A minibinder against the bacterial chemotaxis protein CheW

The starting design was a helical minibinder of 86 residues that laid its second helix across several strands and a short helix of CheW, with its first and third helices adding polar contacts. Every structure and binding effect described here was computed, and none was measured.

Target sequence: MTDQTPKEQEAAPAAGMEETAAESVHDRMTEVMGFKLGEEEYAIDIMRIKEITPFFELTPIPRAPSYILGILSLRGNIVPIFDIKKKMGLPLTEITGKTRIIVLKNDDEQVGVLVDAITSAAQIPEKSIEPPPPMIKGLEAEYITGIGQYRGRMMIIMNIDEIIKME

Starting binder: NRIARIVKKMIKKLAKDDEVLFNILVNLYIAAARGESITSPAYVEVIKEALEYFEENGITAEDFDDEEKELIEIFKEIAEEADKNQ

A model of the two together, with the target as the first chain:
Amino acid sequence: MTDQTPKEQEAAPAAGMEETAAESVHDRMTEVMGFKLGEEEYAIDIMRIKEITPFFELTPIPRAPSYILGILSLRGNIVPIFDIKKKMGLPLTEITGKTRIIVLKNDDEQVGVLVDAITSAAQIPEKSIEPPPPMIKGLEAEYITGIGQYRGRMMIIMNIDEIIKME
Amino acid sequence: NRIARIVKKMIKKLAKDDEVLFNILVNLYIAAARGESITSPAYVEVIKEALEYFEENGITAEDFDDEEKELIEIFKEIAEEADKNQ
């Protein structure tokens, strides 16, 4: 008897509060888009994503930081593309037919991040998201919002604001 | 979200070996999941792109279940209305 299912009405309130528990669970899901960097699965809050595009040749930016791969013209907007593996010190991988650029909403700006593949959308209960350990898979905790589980797979939920922060 | 669920089903069924269709349907899913108005210009653009891809690649009503057919008809109505208003 080591498993208390945390998603049940474990702290079920008195009868006058039953509606709150059911509706609160429904209202506290985070929807994320999963993706691969190497062999590990990560995720970004879907509300931060504008669109996803296949990779195609980028225009280099002279004297840009090494983690800026270049720029992309997308619907008349100039979008800088981050190599987040370089930014986070992860091993580099080759560009393939599955390589994608996730275009992010960042206030009035658009920024792209290069990923190795898109996996799946997932809805994850916020209460089930664990805080990040100090370091996981060589990735420092400031780059991570939390650790989620989806269909038995671990997803590292990224702190996208820290990742796309310019130095 | 019913639209997002139906689109996710389309992705699994139709886009397994088609990277172009995969990208189109993923963007359709993102727009639906974010709760954008289905008549917003960006959402309409992706709807039109999906419909055009289906037509050009021989993806027809026989490839869709009843829910998907219903959604496709809604998408067609939205695309037609957008064309009238330019």

At the center, binder I30 rested among target M33, I46, I49 and I52. Binder Y29, A33 and R34 gathered around target I46, and binder F22 lay against target I118. Binder N23 and N27 hydrogen-bonded to the backbone of target I52. Farther out, binder K8 hydrogen-bonded to target A121 and Y150, while salt bridges joined binder E19 to target K98 and R100, and binder E45 to target R75. Each candidate carried replacements in the binder and was compared with the reference, the best design up to that point.

The first candidate, K8R+R34V, was a far poorer predicted binder than the start. K8 had bonded to target Y150 and the A121 backbone, and R34 had covered target I46 and M47 while bonding to the backbone of I49 and K50. Valine cannot supply such side-chain hydrogen bonds, but no reliable binding arrangement emerged, and neither replacement could be blamed alone.

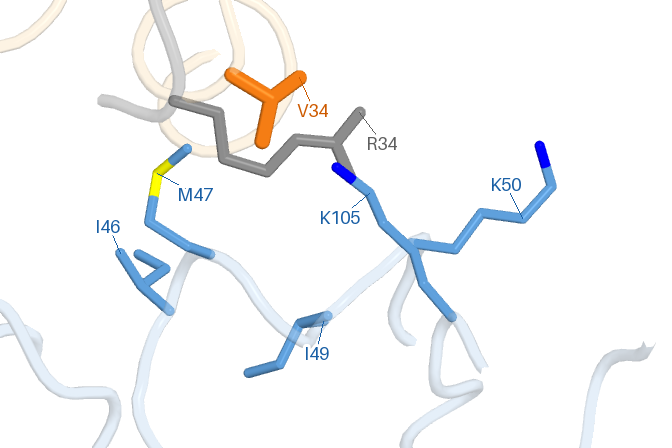
R34V beside target I46, M47, I49, K50 and K105, with the old side chain gray, the new one orange and target residues blue. These views use one predicted model apiece and draw its polar contacts as dashes; the discussion ignores those that don't recur across predictions.

With K12E+Y29H, computed binding went up, and this candidate became the reference. K12 had faced the like charge of target R151, whereas E12 formed a salt bridge with it, although binder K8 now also lay near that arginine. H29 kept the hydrogen bond to target E31 and the contact with A121, giving up the tyrosine's packing against E31 and I46. Turning repulsion into attraction was a plausible benefit, but either replacement could have contributed.

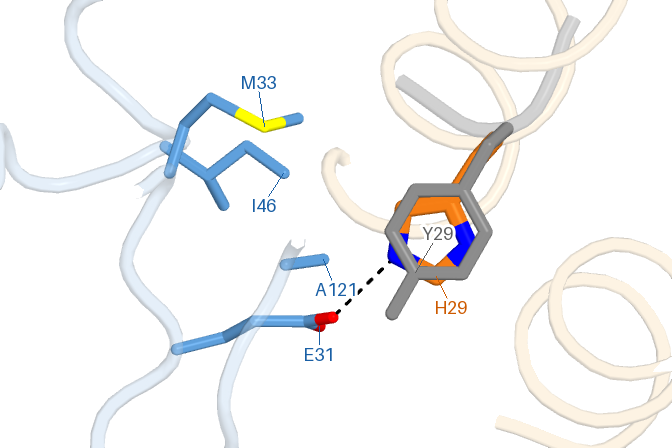
Y29H with target E31, M33, I46 and A121.

N23L+H29Y was predicted to be tolerated, with no clear gain, so the reference stood. L23 traded hydrogen bonds to target R100 and the I52 backbone for nonpolar contact with I52, while still touching P54. Y29 reached target I46 again, but binder I30 and A33 lost their hold on it. The replacements might each have been neutral, or might have offset one another.

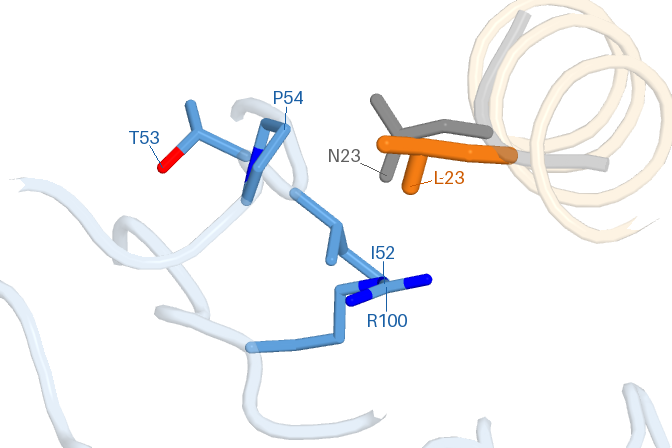
N23L with target I52, T53, P54 and R100.

K8H sent computed binding sharply down. The lysine had hydrogen-bonded to target Y150 and the A121 backbone, whereas histidine only grazed these residues and R151. A long side chain ending in a hydrogen-bond donor appeared to be worth much more here than relief from the nearby positive charge.

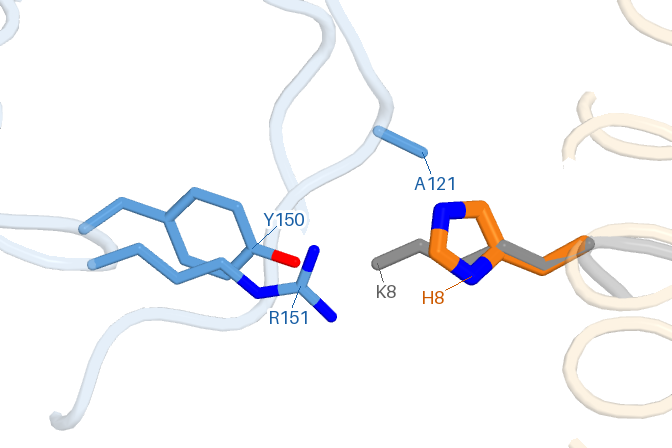
K8H with target A121, Y150 and R151, the old binder overlaid on the new pose.

I30Y was predicted to be severely damaging. Isoleucine had nestled among target M33, I46, I49 and I52, and the tyrosine candidate could not be placed with confidence. This nonpolar patch probably lacked room for a large, rigid ring tipped with a hydroxyl.

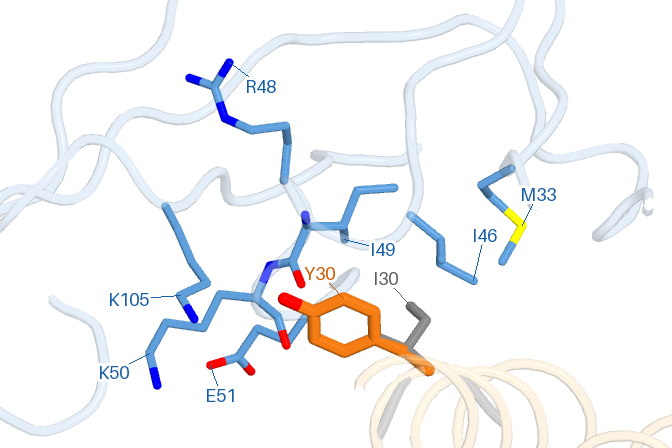
I30Y overlaid on the earlier pose, with target residues including M33, I46 and I49.

N27I also gave a far poorer predicted binder, with no dependable model of the complex. The asparagine had hydrogen-bonded to the backbone of target I52. An isoleucine side chain cannot do so, and it may have left a polar group on that strand covered but without a partner.

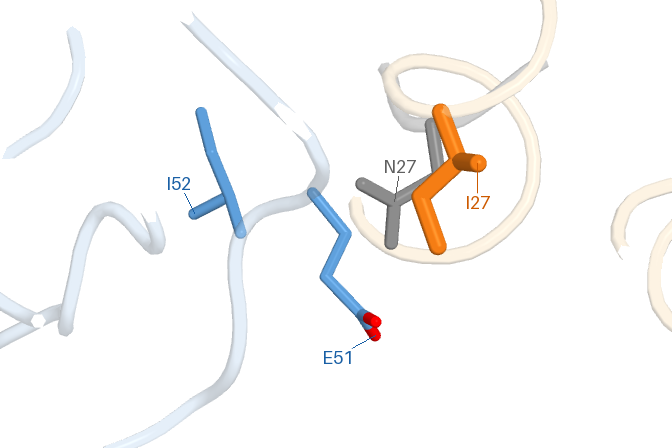
N27I overlaid on the earlier pose, beside target E51 and I52.

Computed binding went down with E12Q+F22L. Neutral Q12 lost the salt bridge and scarcely reached target R151, while L22 failed to maintain the contact that phenylalanine had made with target I118. Binder K8 no longer sat near the like charge of R151, but this apparently did not make up for the combined losses.

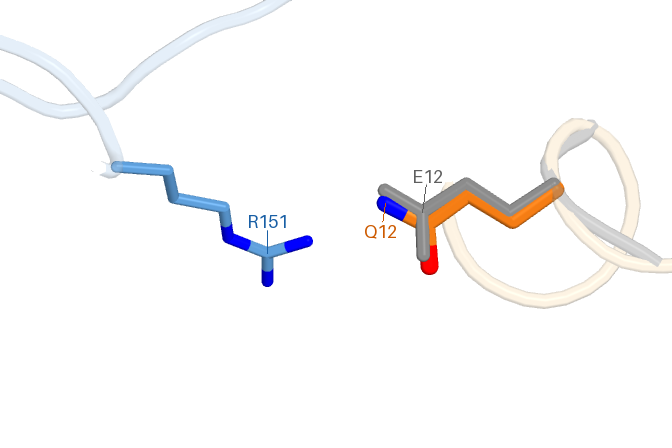
E12Q beside target R151, the old binder overlaid on the new pose.

F22Q+R34Y was predicted to be very damaging. Q22 merely brushed target I118 and T119, and binder E19 lost its salt bridge to target R100. Y34 still lay against target M47 and K105, bonded to the backbone of M47 and I49, and removed a repulsion with K105. The contacts thus pointed toward the loss of the ring at position 22, though that change was not isolated.

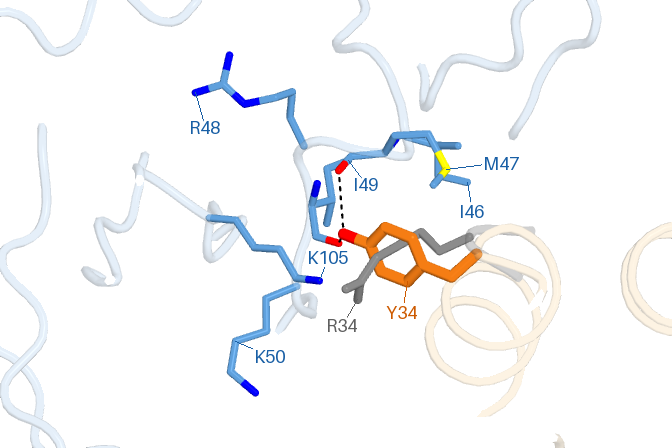
R34Y with target I46, M47, R48, I49, K50 and K105.

E12W lowered computed binding steeply. The salt bridge from glutamate to target R151 was no longer possible, and the binder's placement became uncertain. Tryptophan can stack against arginine, but this site seemed to prefer a compact opposite charge to a bulky ring.

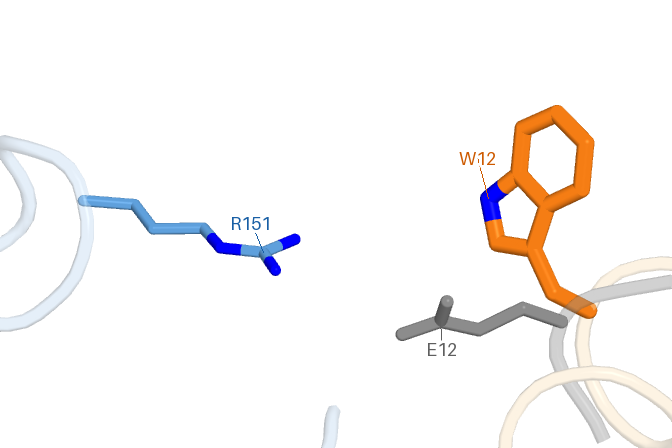
E12W beside target R151.

N23L on its own was predicted to be advantageous and was carried into the reference. Leucine gave up the hydrogen bonds to target R100 and the I52 backbone and spread across I52, T53 and P54. Covering this stretch of strand seemed more valuable than polar bonds that must compete with water. The result also suggested that H29Y had cancelled the benefit in the earlier pair.

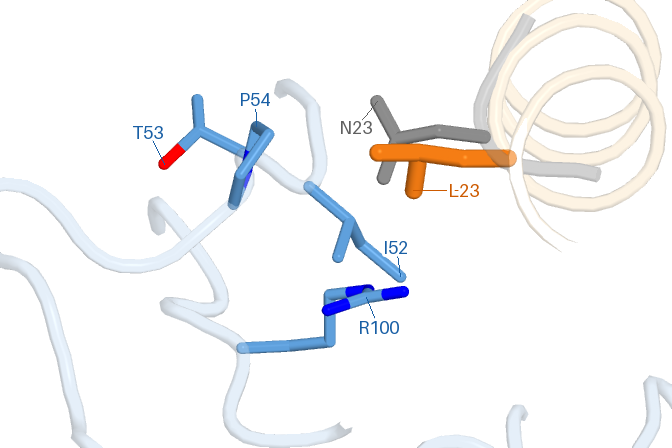
N23L beside target I52, T53, P54 and R100.

L23I+V26I made a poorer predicted binder. I23 retained target P54 and touched R100 but let go of I52 and T53, while I26 added target I52 to its contact with M33. Isoleucine branches closer to the backbone than leucine and may have fitted the strand less well, although the extra bulk at position 26 could also have mattered.

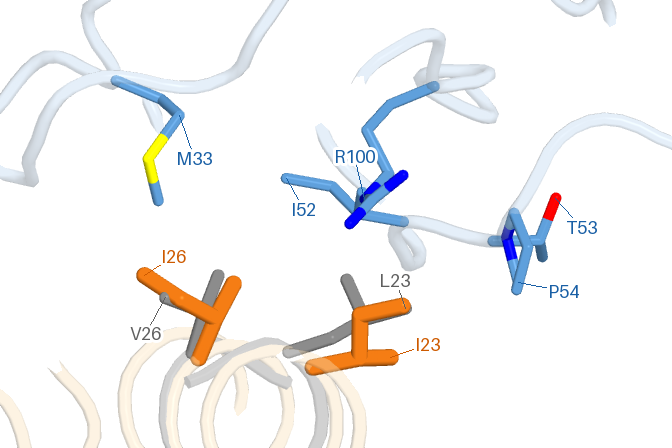
L23I+V26I with target M33, I52, T53, P54 and R100.

V26T+T39S raised computed binding, and both replacements entered the reference. T26 lay against target M33 just as the similarly shaped valine had, and binder position 39, in a loop, made no lasting contact with CheW before or after. The contacts did not explain the gain.

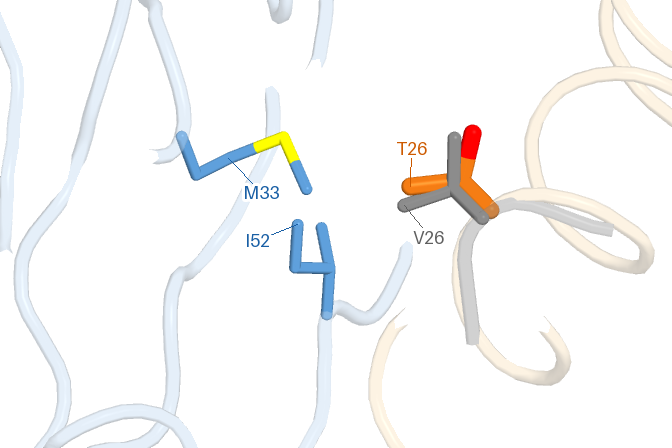
V26T with target M33 and I52.

E19R was predicted to be strongly damaging. Glutamate had formed salt bridges with target K98 and R100, whereas arginine instead touched target G97 and bonded to its backbone. That contact was apparently poor compensation for placing a positive charge beside a positive patch.

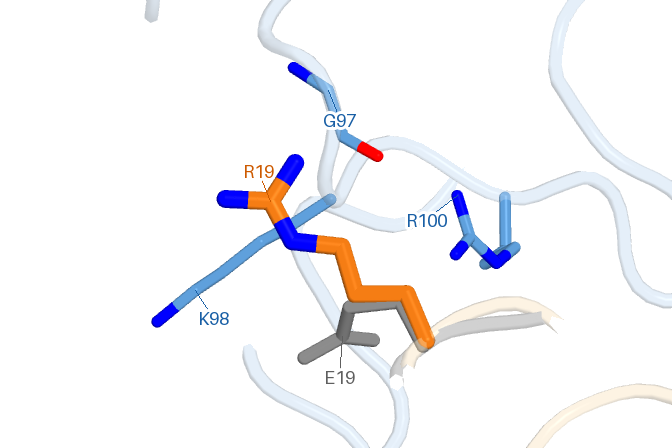
E19R with target G97, K98 and R100, the old binder overlaid on the new pose.

A33V+E49Q left computed binding about level and was not retained. V33 kept the contact with target I46 and reached E31, and binder R34 gained contact with I46, but binder H29 lost its hydrogen bond to E31. Binder position 49 had no stable contact in either form. Gains and losses may have balanced.

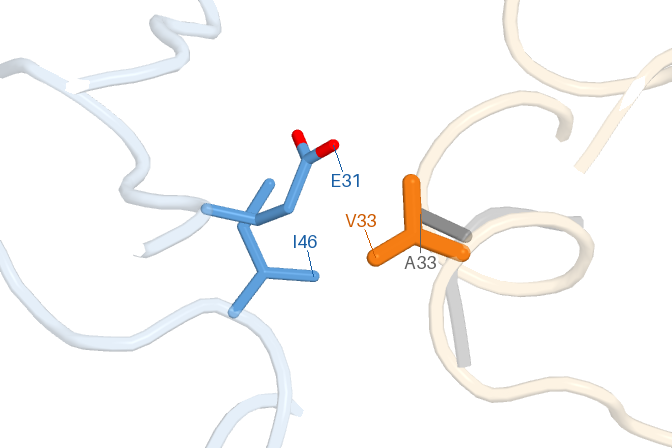
A33V with target E31 and I46.

N1S+H29Y was a poorer predicted binder. Neither residue at position 1 engaged CheW steadily, while Y29 kept the hydrogen bond to target E31 and added packing against E31 and I46. These added contacts did not account for the decline. Taken with the earlier N23L+H29Y comparison, however, the result suggested that the smaller histidine suited position 29 better.

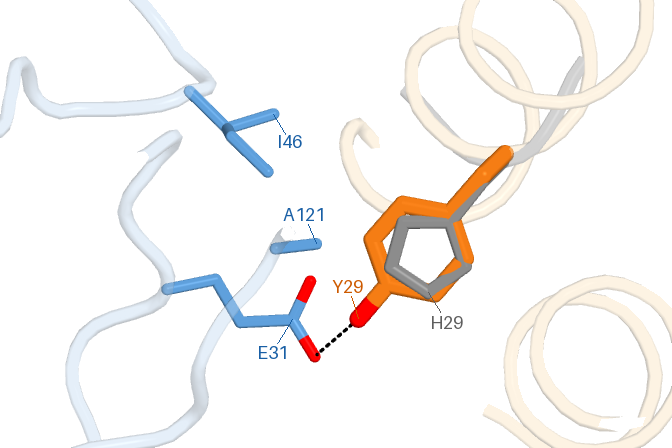
H29Y with target E31, I46 and A121, the old binder overlaid on the new pose.

With F22Y+L23R, computed binding fell far below that of the reference, and no trustworthy pose was found. F22 had covered target I118, and L23 had covered target I52 and P54. Both replacements brought polar groups to nonpolar contacts, and the arginine may also have been repelled by target R100.

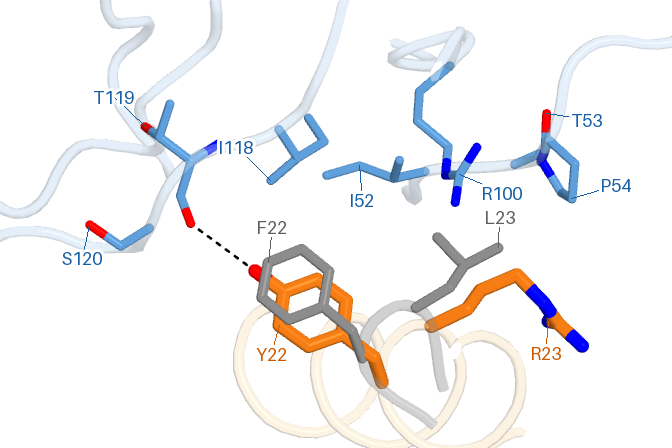
F22Y+L23R with target I52, T53, P54, R100, I118, T119 and S120.

E12Q+T26M was predicted to be damaging. Q12 again forfeited the salt bridge to target R151, and binder K8, though no longer close to that arginine, lost its hydrogen bond to target Y150. M26 touched target M33 as threonine had. Since both candidates containing E12Q declined, the missing charge was a likely cause, although each carried a second replacement.

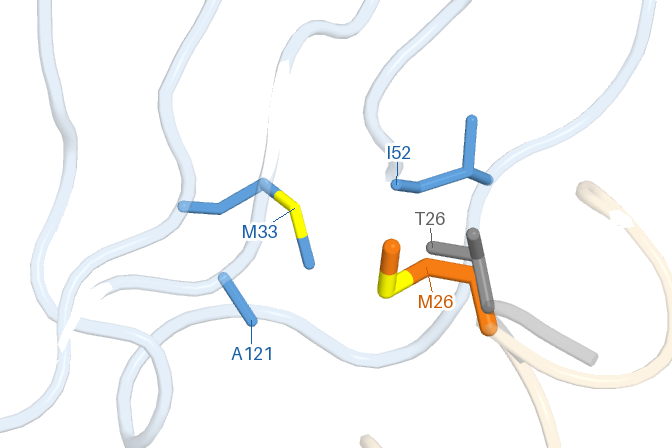
T26M with target M33, I52 and A121.

D83A was predicted to be tolerated, and the reference was kept. This position in the binder's fourth helix had no persistent contact with CheW as either residue. Binder E19 lost its salt bridge to target K98 without evident cost, perhaps because its pairing with R100 remained.

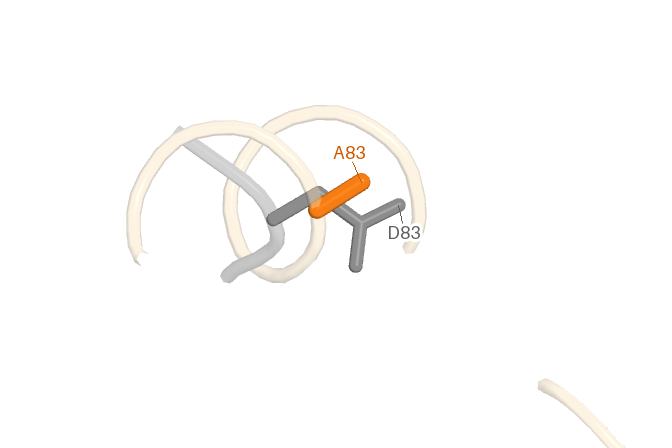
D83A, with no target residue near enough to be drawn.

The best design overall carried K12E+N23L+V26T+Y29H+T39S. It was a far better predicted binder than the start, and its interface was modelled with confidence.

Its sequence: NRIARIVKKMIEKLAKDDEVLFLILTNLHIAAARGESISSPAYVEVIKEALEYFEENGITAEDFDDEEKELIEIFKEIAEEADKNQ

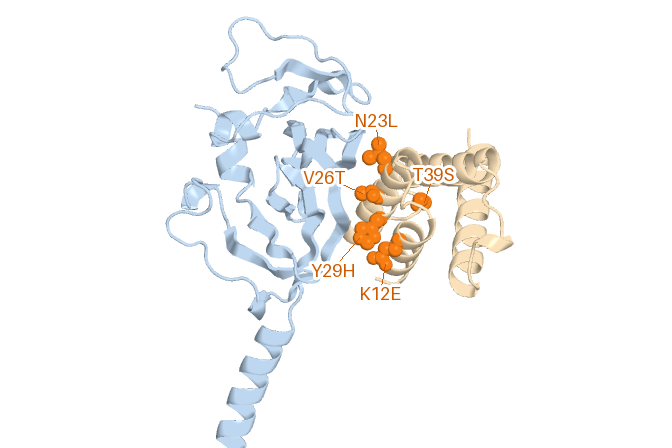
The whole final complex, with CheW pale blue, the binder pale orange and side chains that differ from the start as orange spheres.

The predictions favored a helix that met the nonpolar surface of CheW with closely fitted side chains: isoleucine at binder position 30 among target M33, I46, I49 and I52, and leucine at 23 over target I52 and P54. Paired replacements gave less direct support for phenylalanine at 22 against target I118, threonine at 26 against M33, and histidine at 29 beside E31. Around this center, the predictions favored asparagine at 27 for the target I52 backbone, lysine at 8 for target A121 and Y150, and glutamates at 12 and 19 facing target R151 and the K98 and R100 patch, respectively. Binder R34 also bonded to the target backbone, but its own worth was never isolated.

The changes to avoid, by the same predictions, were removing or reversing those negative charges, giving up the hydrogen bonds at binder positions 8 and 27, and placing a large ring at 30 or, less certainly, polar groups at 22. Exchanging asparagine for a nonpolar residue helped at 23 and did great harm at 27, only one helical turn away, so the favored chemistry depended on the particular target groups that each position faced.